Student: The target is UDP-glucose:(Glucosyl) LPS alpha1,3-glucosyltransferase WaaO, from Enterobacteriaceae.

Target sequence: MSAHYFNPQEMINKTIIFDERPAASVASSFHVSYGIDKNFLFGCGVSITSVLLHNNDVSFVFHVFIDAIPEADIQRLAQLAKSYRTCIQIHLVNCERLKALRRPKIGLLPCISVL

Starting minibinder: GRRDRVSDDEIDRAAEFILDLFGGGLSREQLKRFFREVRDAVEEVREESAKRSDRATRRAIIVAIKRFLQAFFSRDGSGVDFKEVVEEALEKIA

Predicted complex (target, then binder):
């Protein structure tokens, strides 16, 4: 039984890493986290792109926490990382609270796990 | 170095890239409008925050982009003021 305190490392079943950063940038990266379900992957891609467009002078590691992700979307995130020379880590989690939420009108159901 | 303003061409290319890649739940024009609104607000925040540390300002901008996007995709984007979201984030960090 998990405590009230959330520990992301204890909830992660698998991590998939696409690290396209220049080697010199790795040590000084900012970390940005998203807690989502599969219906918010488009919005997540838009958000990552906006962050990169407006902060092109720094390096990022984007952490995507999601309970299940289609293989096609894994490859979409890989291509996003490659195109912008950034790092995207996909953390597969068991997020029971995500399944209790009703979907919004546009089909977005964010997971509110935060690092 | 001081960051240059993101051009309309960069916005158009980013919008086309994301729509091609993900297939999208927004029209091309809605996505371009979103990127332009974010650009204008970020530029204003950076000018207003010239005396604050770059790290604090960058964190506030990133938080605001995430929250603005979440609100935008939850509805038509009406009634959400990007500058107010950024100001709230800056107050919490500063």
């Amino acid at each position: 039984m998990s405590a009230h305190y959330f520990n992301p490392q204890e909830m992660i079943n698998k991590t998939i890493i696409f690290d396209e950063r220049p080697a010199a940038s790795v040590a000084s990266s900012f970390h940005v986290s998203y807690g989502i379900d599969k219906n918010f992957l488009f919005g997540c891609g838009v958000s990552i792109t906006s962050v990169l467009l407006h902060n092109n002078d720094v390096s990022f590691v984007f952490h995507v926490f999601i309970d299940a992700i289609p293989e096609a979307d894994i490859q979409r995130l890989a291509q996003l990382a490659k195109s912008y020379r950034t790092c995207i880590q996909i953390h597969l989690v068991n997020c029971e609270r995500l399944k209790a939420l009703r979907r919004p009108k546009i089909g977005l159901l964010p997971c509110i796990s935060v690092l | 170095g001081r960051r240059d303003r993101v051009s309309d061409d960069e916005i158009d290319r980013a919008a086309e890239f994301i729509l091609d890649l993900f297939g999208g739940g927004l029209s091309r024009e809605q996505l371009k409008r979103f990127f332009r609104e974010v650009r204008d607000a970020v530029e204003e925040v950076r000018e207003e925050s010239a005396k604050r540390s770059d790290r604090a300002t960058r964190r506030a901008i990133i938080v605001a982009i995430k929250r603005f996007l979440q609100a935008f995709f939850s509805r038509d984007g009406s009634g959400v003021d990007f500058k107010e979201v950024v100001e709230e984030a800056l107050e919490k960090i500063a």

Tutor: Every structure and binding effect here is a computed prediction, not a measurement.

Student: Is the interaction likely to be reinforced by the binder substitutions R3I/L19V/I65Q?

Tutor: No, likely left about as is. The pose shifts, and Q65 hydrogen-bonds to target S50 and N55. But I3 gives up arginine's hydrogen bonds to target L53 and N56, and V19 loses target F42. Gains and losses may cancel, and the starting design remains the incumbent.

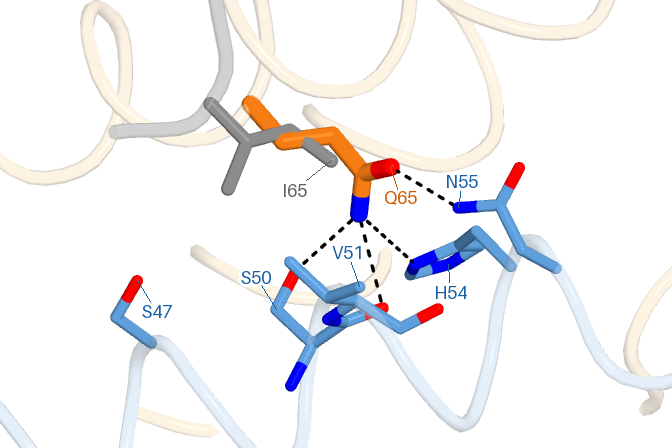
I65Q beside target S50, V51 and N55, with the old side chain gray, the new one orange and target residues blue. Each close-up shows one of several predicted models, with close polar atoms joined by dashes; a bond that most other predictions lack is treated as absent in the text.

Student: How is the thermodynamic favourability of binding affected by F17L/L31F/I65K?

Tutor: It is predicted to fall sharply, with no reliable pose. In the incumbent, F17 rests on target L80, S83 and Y84, L31 on target V46, and I65 on target S50 and V51. Any of the three could be responsible.

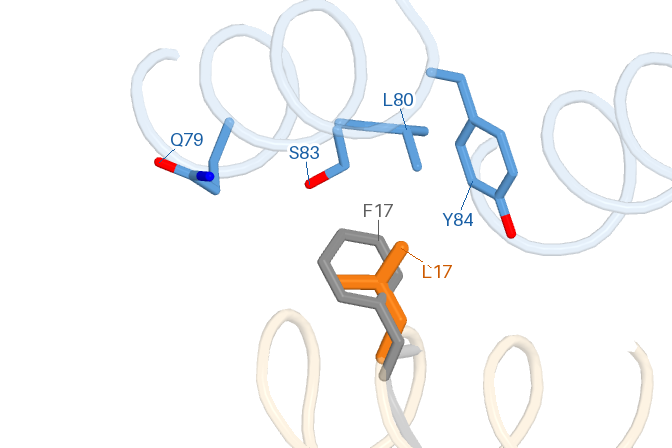
F17L with target Q79, L80, S83 and Y84.

Student: How's binding affected by F35S?

Tutor: Very negatively, in the prediction, and no dependable pose emerges. F35, on the binder's second helix, covers target V46, T49 and S50. Small, polar serine presumably cannot replace that broad hydrophobic surface.

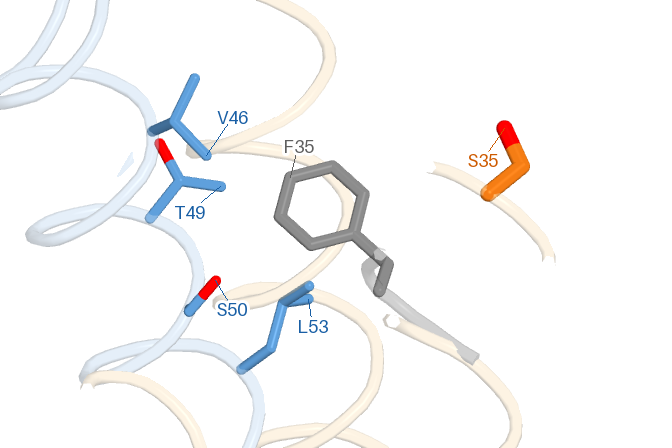
F35S laid onto the earlier design's pose, with target V46, T49, S50 and L53.

Student: I'm curious whether R3Q/L19F/R39M leaves the target bound more firmly than the incumbent does.

Tutor: No, about as firmly, by prediction. In a shifted pose, Q3 hydrogen-bonds to the backbone of target L53, N55 and N56, while F19 loses target F42. M39 lies against target H54 as arginine does, suggesting that this contact needs no charge.

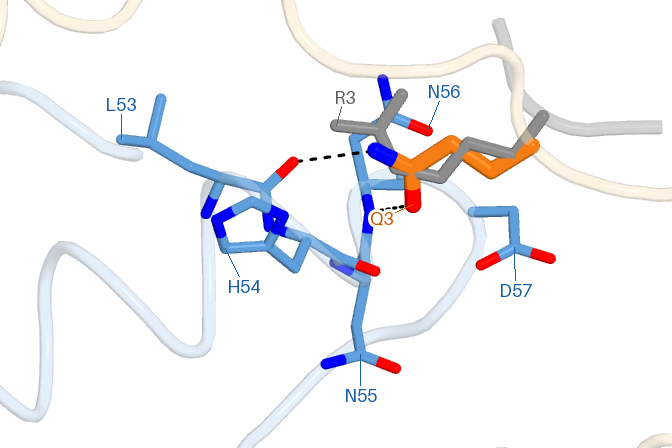
R3Q with target residues L53 through D57.

Student: Estimate whether L21D improves, impairs or maintains binding.

Tutor: It likely impairs it severely, leaving no credible pose. L21, on the first helix, nestles against target R76, Q79 and L80. Aspartate might seem a good partner for arginine, but its short, charged side chain probably cannot supply leucine's nonpolar contact.

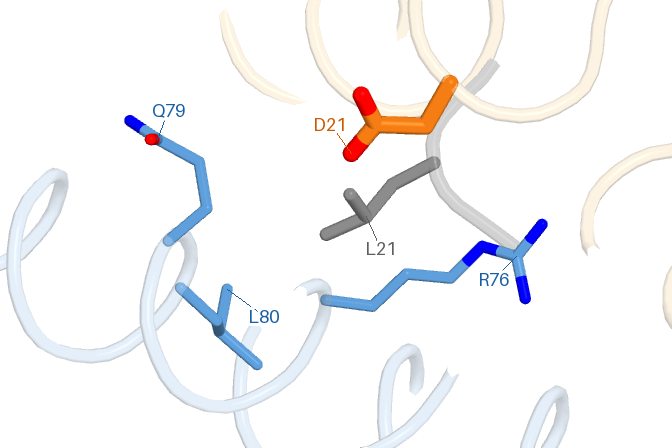
L21D with target R76, Q79 and L80.

Student: Does R3H/L19I/V38A cost us anything in binding?

Tutor: No real cost; predicted binding holds. H3 and I19 make no lasting target contact, and A38 only grazes target H54, as valine does. The original contacts at 3 and 19 therefore look dispensable.

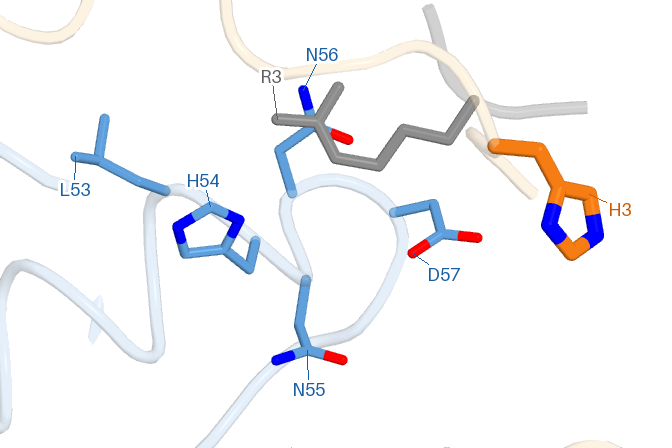
R3H with target residues L53 through D57.

Student: Is the interaction likely to be reinforced by L26F/R46N/S74E?

Tutor: No, likely little changed. F26, in a loop, takes over leucine's contact with target F42, and position 74 still just brushes target I106. N46 drops the hydrogen bond to the target's H54 backbone, but binder R39 forms one, perhaps compensating.

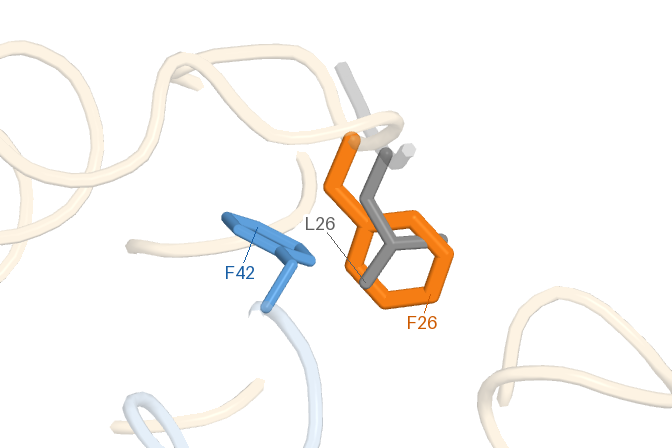
L26F with target F42.

Student: How does L21K/F34E/F73L affect the favourability of binding?

Tutor: Computed favourability drops steeply, and no trustworthy pose remains. Charges replace L21 and F34, which meet target L80 and V46 respectively, while leucine replaces the ring against target F40, F42, G43 and I106. Burying charge is a plausible problem, though the effects are inseparable here.

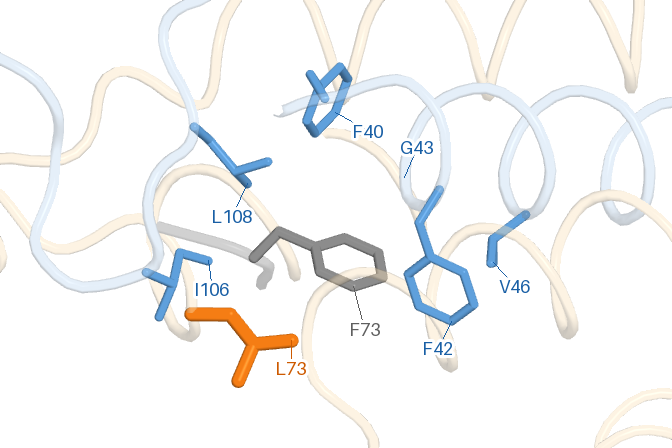
F73L laid onto the earlier design's pose, with target F40, F42, G43 and I106.

Student: How's binding affected by R46G?

Tutor: It isn't, really, according to the prediction. The hydrogen bond to the target's H54 backbone disappears, while binder V38 settles against that histidine. Arginine seems optional here.

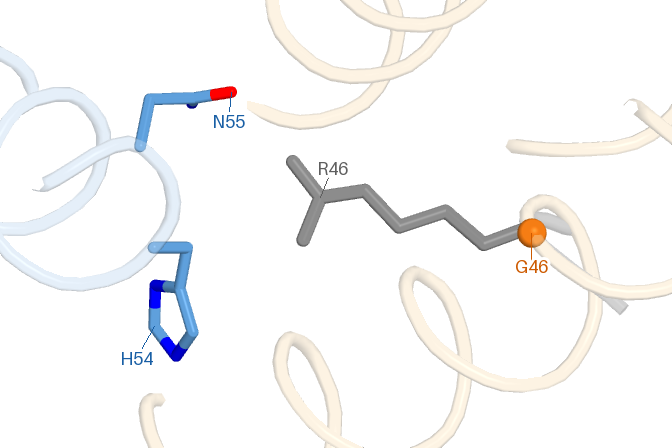
R46G with target H54 and N55.

Student: I wonder whether V38S/V42H/L69W holds the target more firmly than the incumbent does.

Tutor: No, the expected hold is similar. S38 and H42 meet target H54 much as the valines do. W69 leaves target F40 and G43 for V46 and S50, keeps S47, and hydrogen-bonds to S50. A larger ring apparently fits, without a net gain.

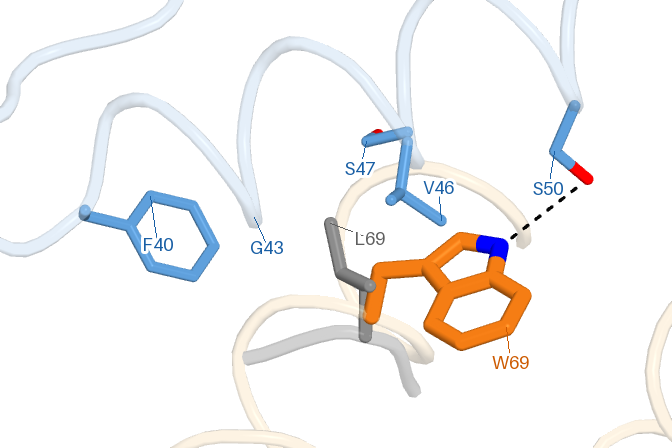
L69W with target F40, G43, V46, S47 and S50.

Student: Would you estimate that R39Y improves, impairs or maintains binding?

Tutor: It likely impairs it greatly. Y39 keeps the contact with target H54 and adds a backbone hydrogen bond, although binder V6 loses that histidine. The contacts don't explain so large a drop. Given the earlier methionine variant, a flexible chain may suit this spot better than a ring.

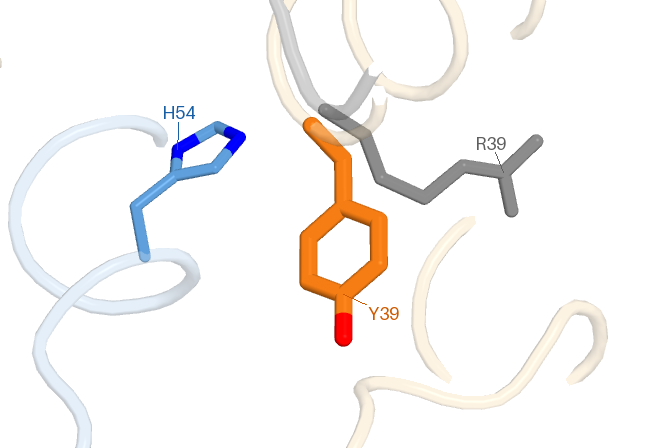
R39Y with target H54.

Student: Does L31E/R46K/K66R cost us any binding?

Tutor: Yes, the predicted loss is large, with no convincing pose. Position 46 has already tolerated glycine, and R66 keeps the charge of the lysine beside target V32 and S33. I suspect E31, which replaces a hydrophobic contact with target V46, but it isn't tested alone.

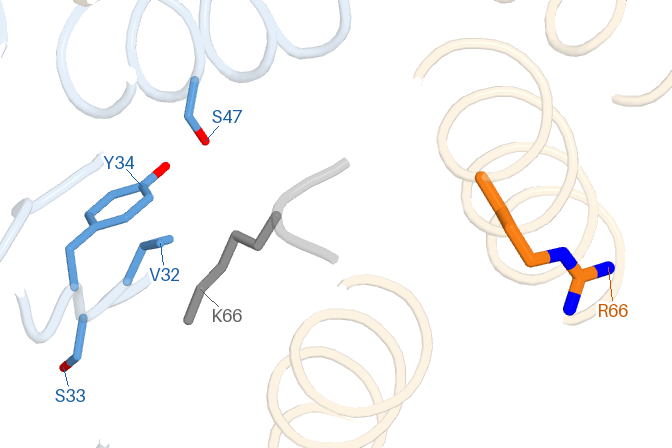
K66R laid onto the earlier design's pose, with target V32, S33, Y34 and S47.

Student: Is the interaction likely to be reinforced by G25A?

Tutor: Yes, likely reinforced, and this becomes the incumbent. Both residues only skim target F42, so contacts don't account for the gain. Alanine is less flexible than glycine and may steady the loop following the first helix.

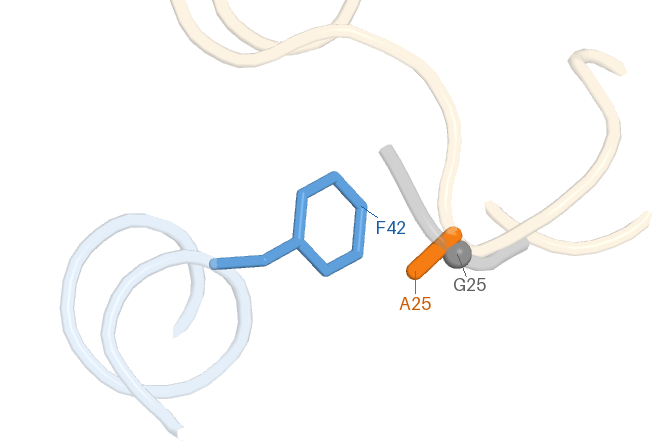
G25A with target F42.

Student: What does V6L/R39Y/I61P do to the favourability of binding?

Tutor: It goes far down in the prediction, and the pose is unresolved. R39Y is already damaging alone. Proline may also distort the binder's third helix, and L6 enlarges a residue that sits against target L53 and H54.

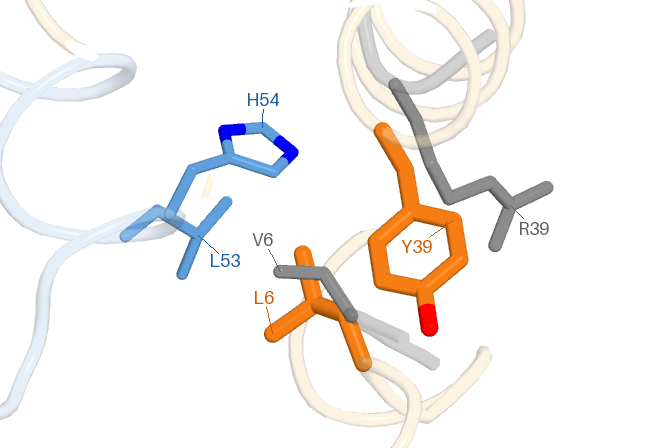
V6L and R39Y with target L53 and H54.

Student: How's binding affected by R2E/F35L/R46D?

Tutor: Very negatively, as modelled, and the pose moves. E2 loses target L53, N56 and D57, and D46 loses target H54. L35 gives up target V46 and T49 and merely grazes S50. That echoes F35S, though the new acids may contribute.

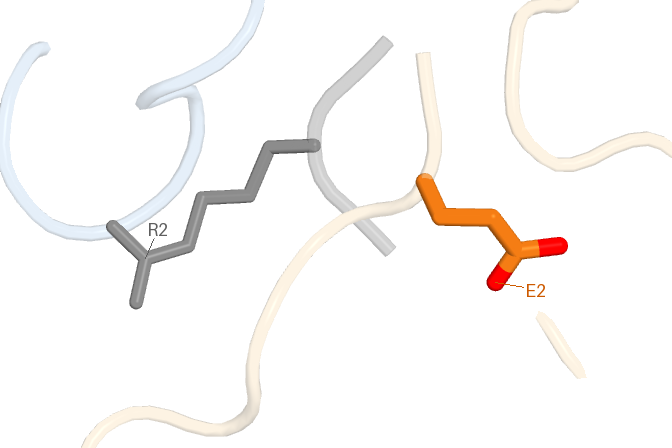
R2E, with the old binder laid onto the new pose and no target residue close enough to draw.

Student: I'm curious whether F22Y/R39V/R55N binds more firmly than the incumbent.

Tutor: No, it is predicted to bind far less firmly. Y22 keeps target F42, G45 and R76 but loses L41, and binder I18 and L21 lose contacts too. V39 still meets target H54, and N55 hardly reaches target F30. Tyrosine's hydroxyl may suit this largely nonpolar site poorly, but the blame could lie elsewhere.

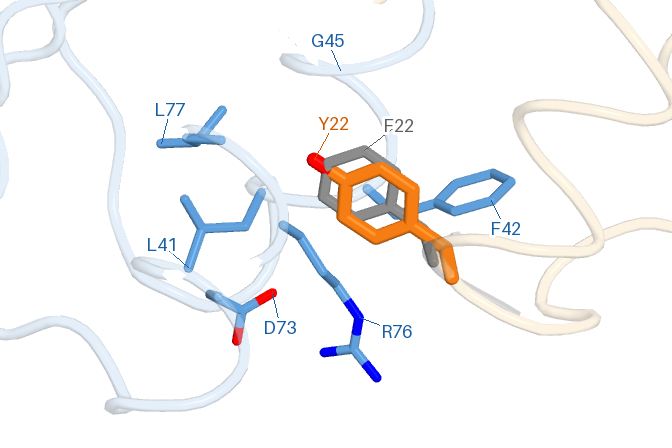
F22Y with target L41, F42, G45, R76 and L77.

Student: Estimate whether L21A/R46N/R55T improves, impairs or maintains binding.

Tutor: It likely impairs it heavily. The pose shifts, and A21 retains target R76 but loses Q79 and L80. Neither N46 nor T55 holds a target contact. Since R46N is tolerated in an earlier combination, lost bulk at 21 is a reasonable suspect.

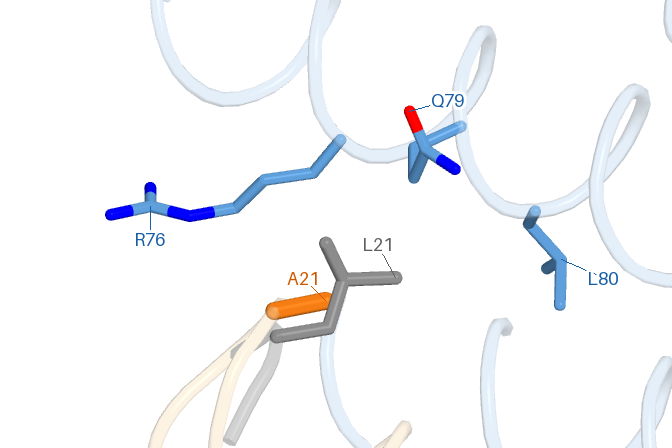
L21A with target R76, Q79 and L80.

Student: Does R58L/F73M/F82K cost us anything?

Tutor: No, it gains predicted binding and becomes the incumbent. L58 gives up a salt bridge to target D57, keeps target F30 and V58, and adds N55 and F60, a mostly nonpolar patch that should suit leucine. M73 keeps only target F42, and position 82 stays out of contact. Binder I18 and L69 also gain target V46. No single substitution can take the credit.

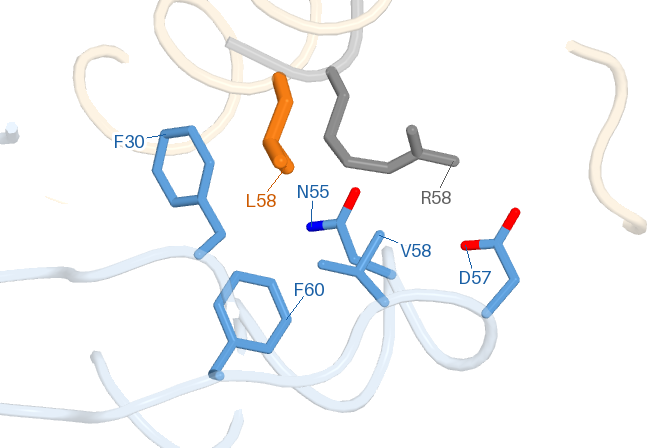
R58L with target F30, N55, D57, V58 and F60.

Student: Is the interaction likely to be reinforced by R3H/L21I/K66N?

Tutor: Yes, likely reinforced, so it is carried forward. N66 trades target S33, Y34 and V114 for a hydrogen bond to S47 and contact with I112. I21 keeps target R76 and Q79 but loses L80, which binder F22 picks up along with L77. Position 3 makes no steady contact before or after. The short amide and the repacking may both help.

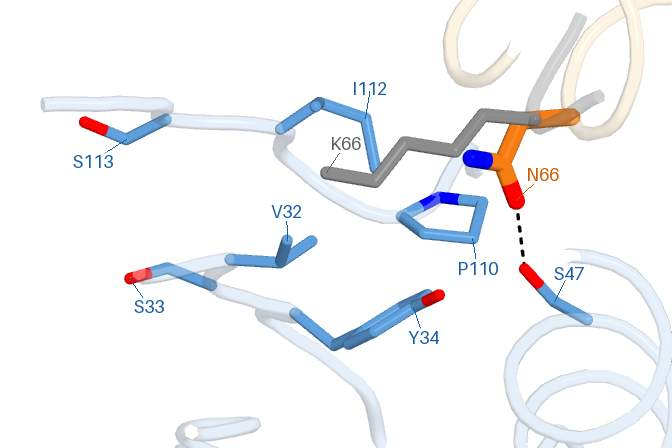
K66N with target S33, Y34, S47 and I112.

Student: Which design is best overall?

Tutor: This last one, carrying R3H/L21I/G25A/R58L/K66N/F73M/F82K. Its modelled interface is confident, and it is predicted to bind far better than the start.

Final sequence: GRHDRVSDDEIDRAAEFILDIFGGALSREQLKRFFREVRDAVEEVREESAKRSDRATLRAIIVAINRFLQAFMSRDGSGVDKKEVVEEALEKIA

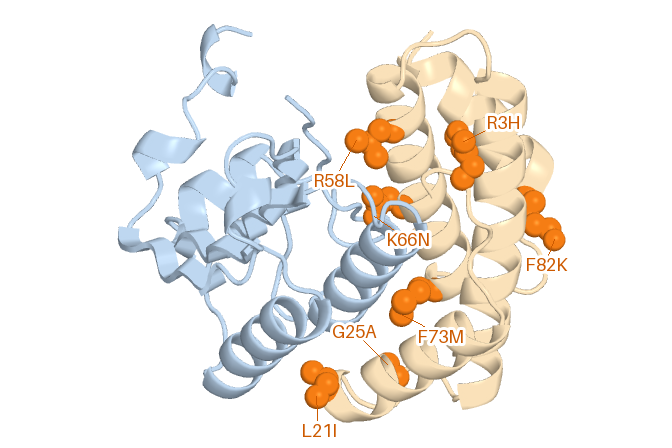
The final complex, with the target pale blue, the binder pale orange and side chains that differ from the start as orange spheres.

Student: What does this target want from a binder?

Tutor: The predictions favor broad hydrophobic cover of its helices. That means phenylalanine at binder 35 against target V46 and S50, and leucine or isoleucine at 21 against target R76 and Q79. Binder F17 and F22 cover target L80 and its surroundings, while F34 and L69 meet target V46, though none is tested alone.

They also favor alanine at 25 and, with evidence only from combinations, leucine at 58 by target F30 and F60, asparagine at 66 by target S47, and methionine at 73 by target F42. Binder positions 3, 19 and 46 look permissive.

The clearest things to avoid are aspartate at 21, serine at 35 and tyrosine at 39. Less certainly, the predictions discourage shrinking 21 or 35, placing charges at 31 or 34, and putting proline in the third helix.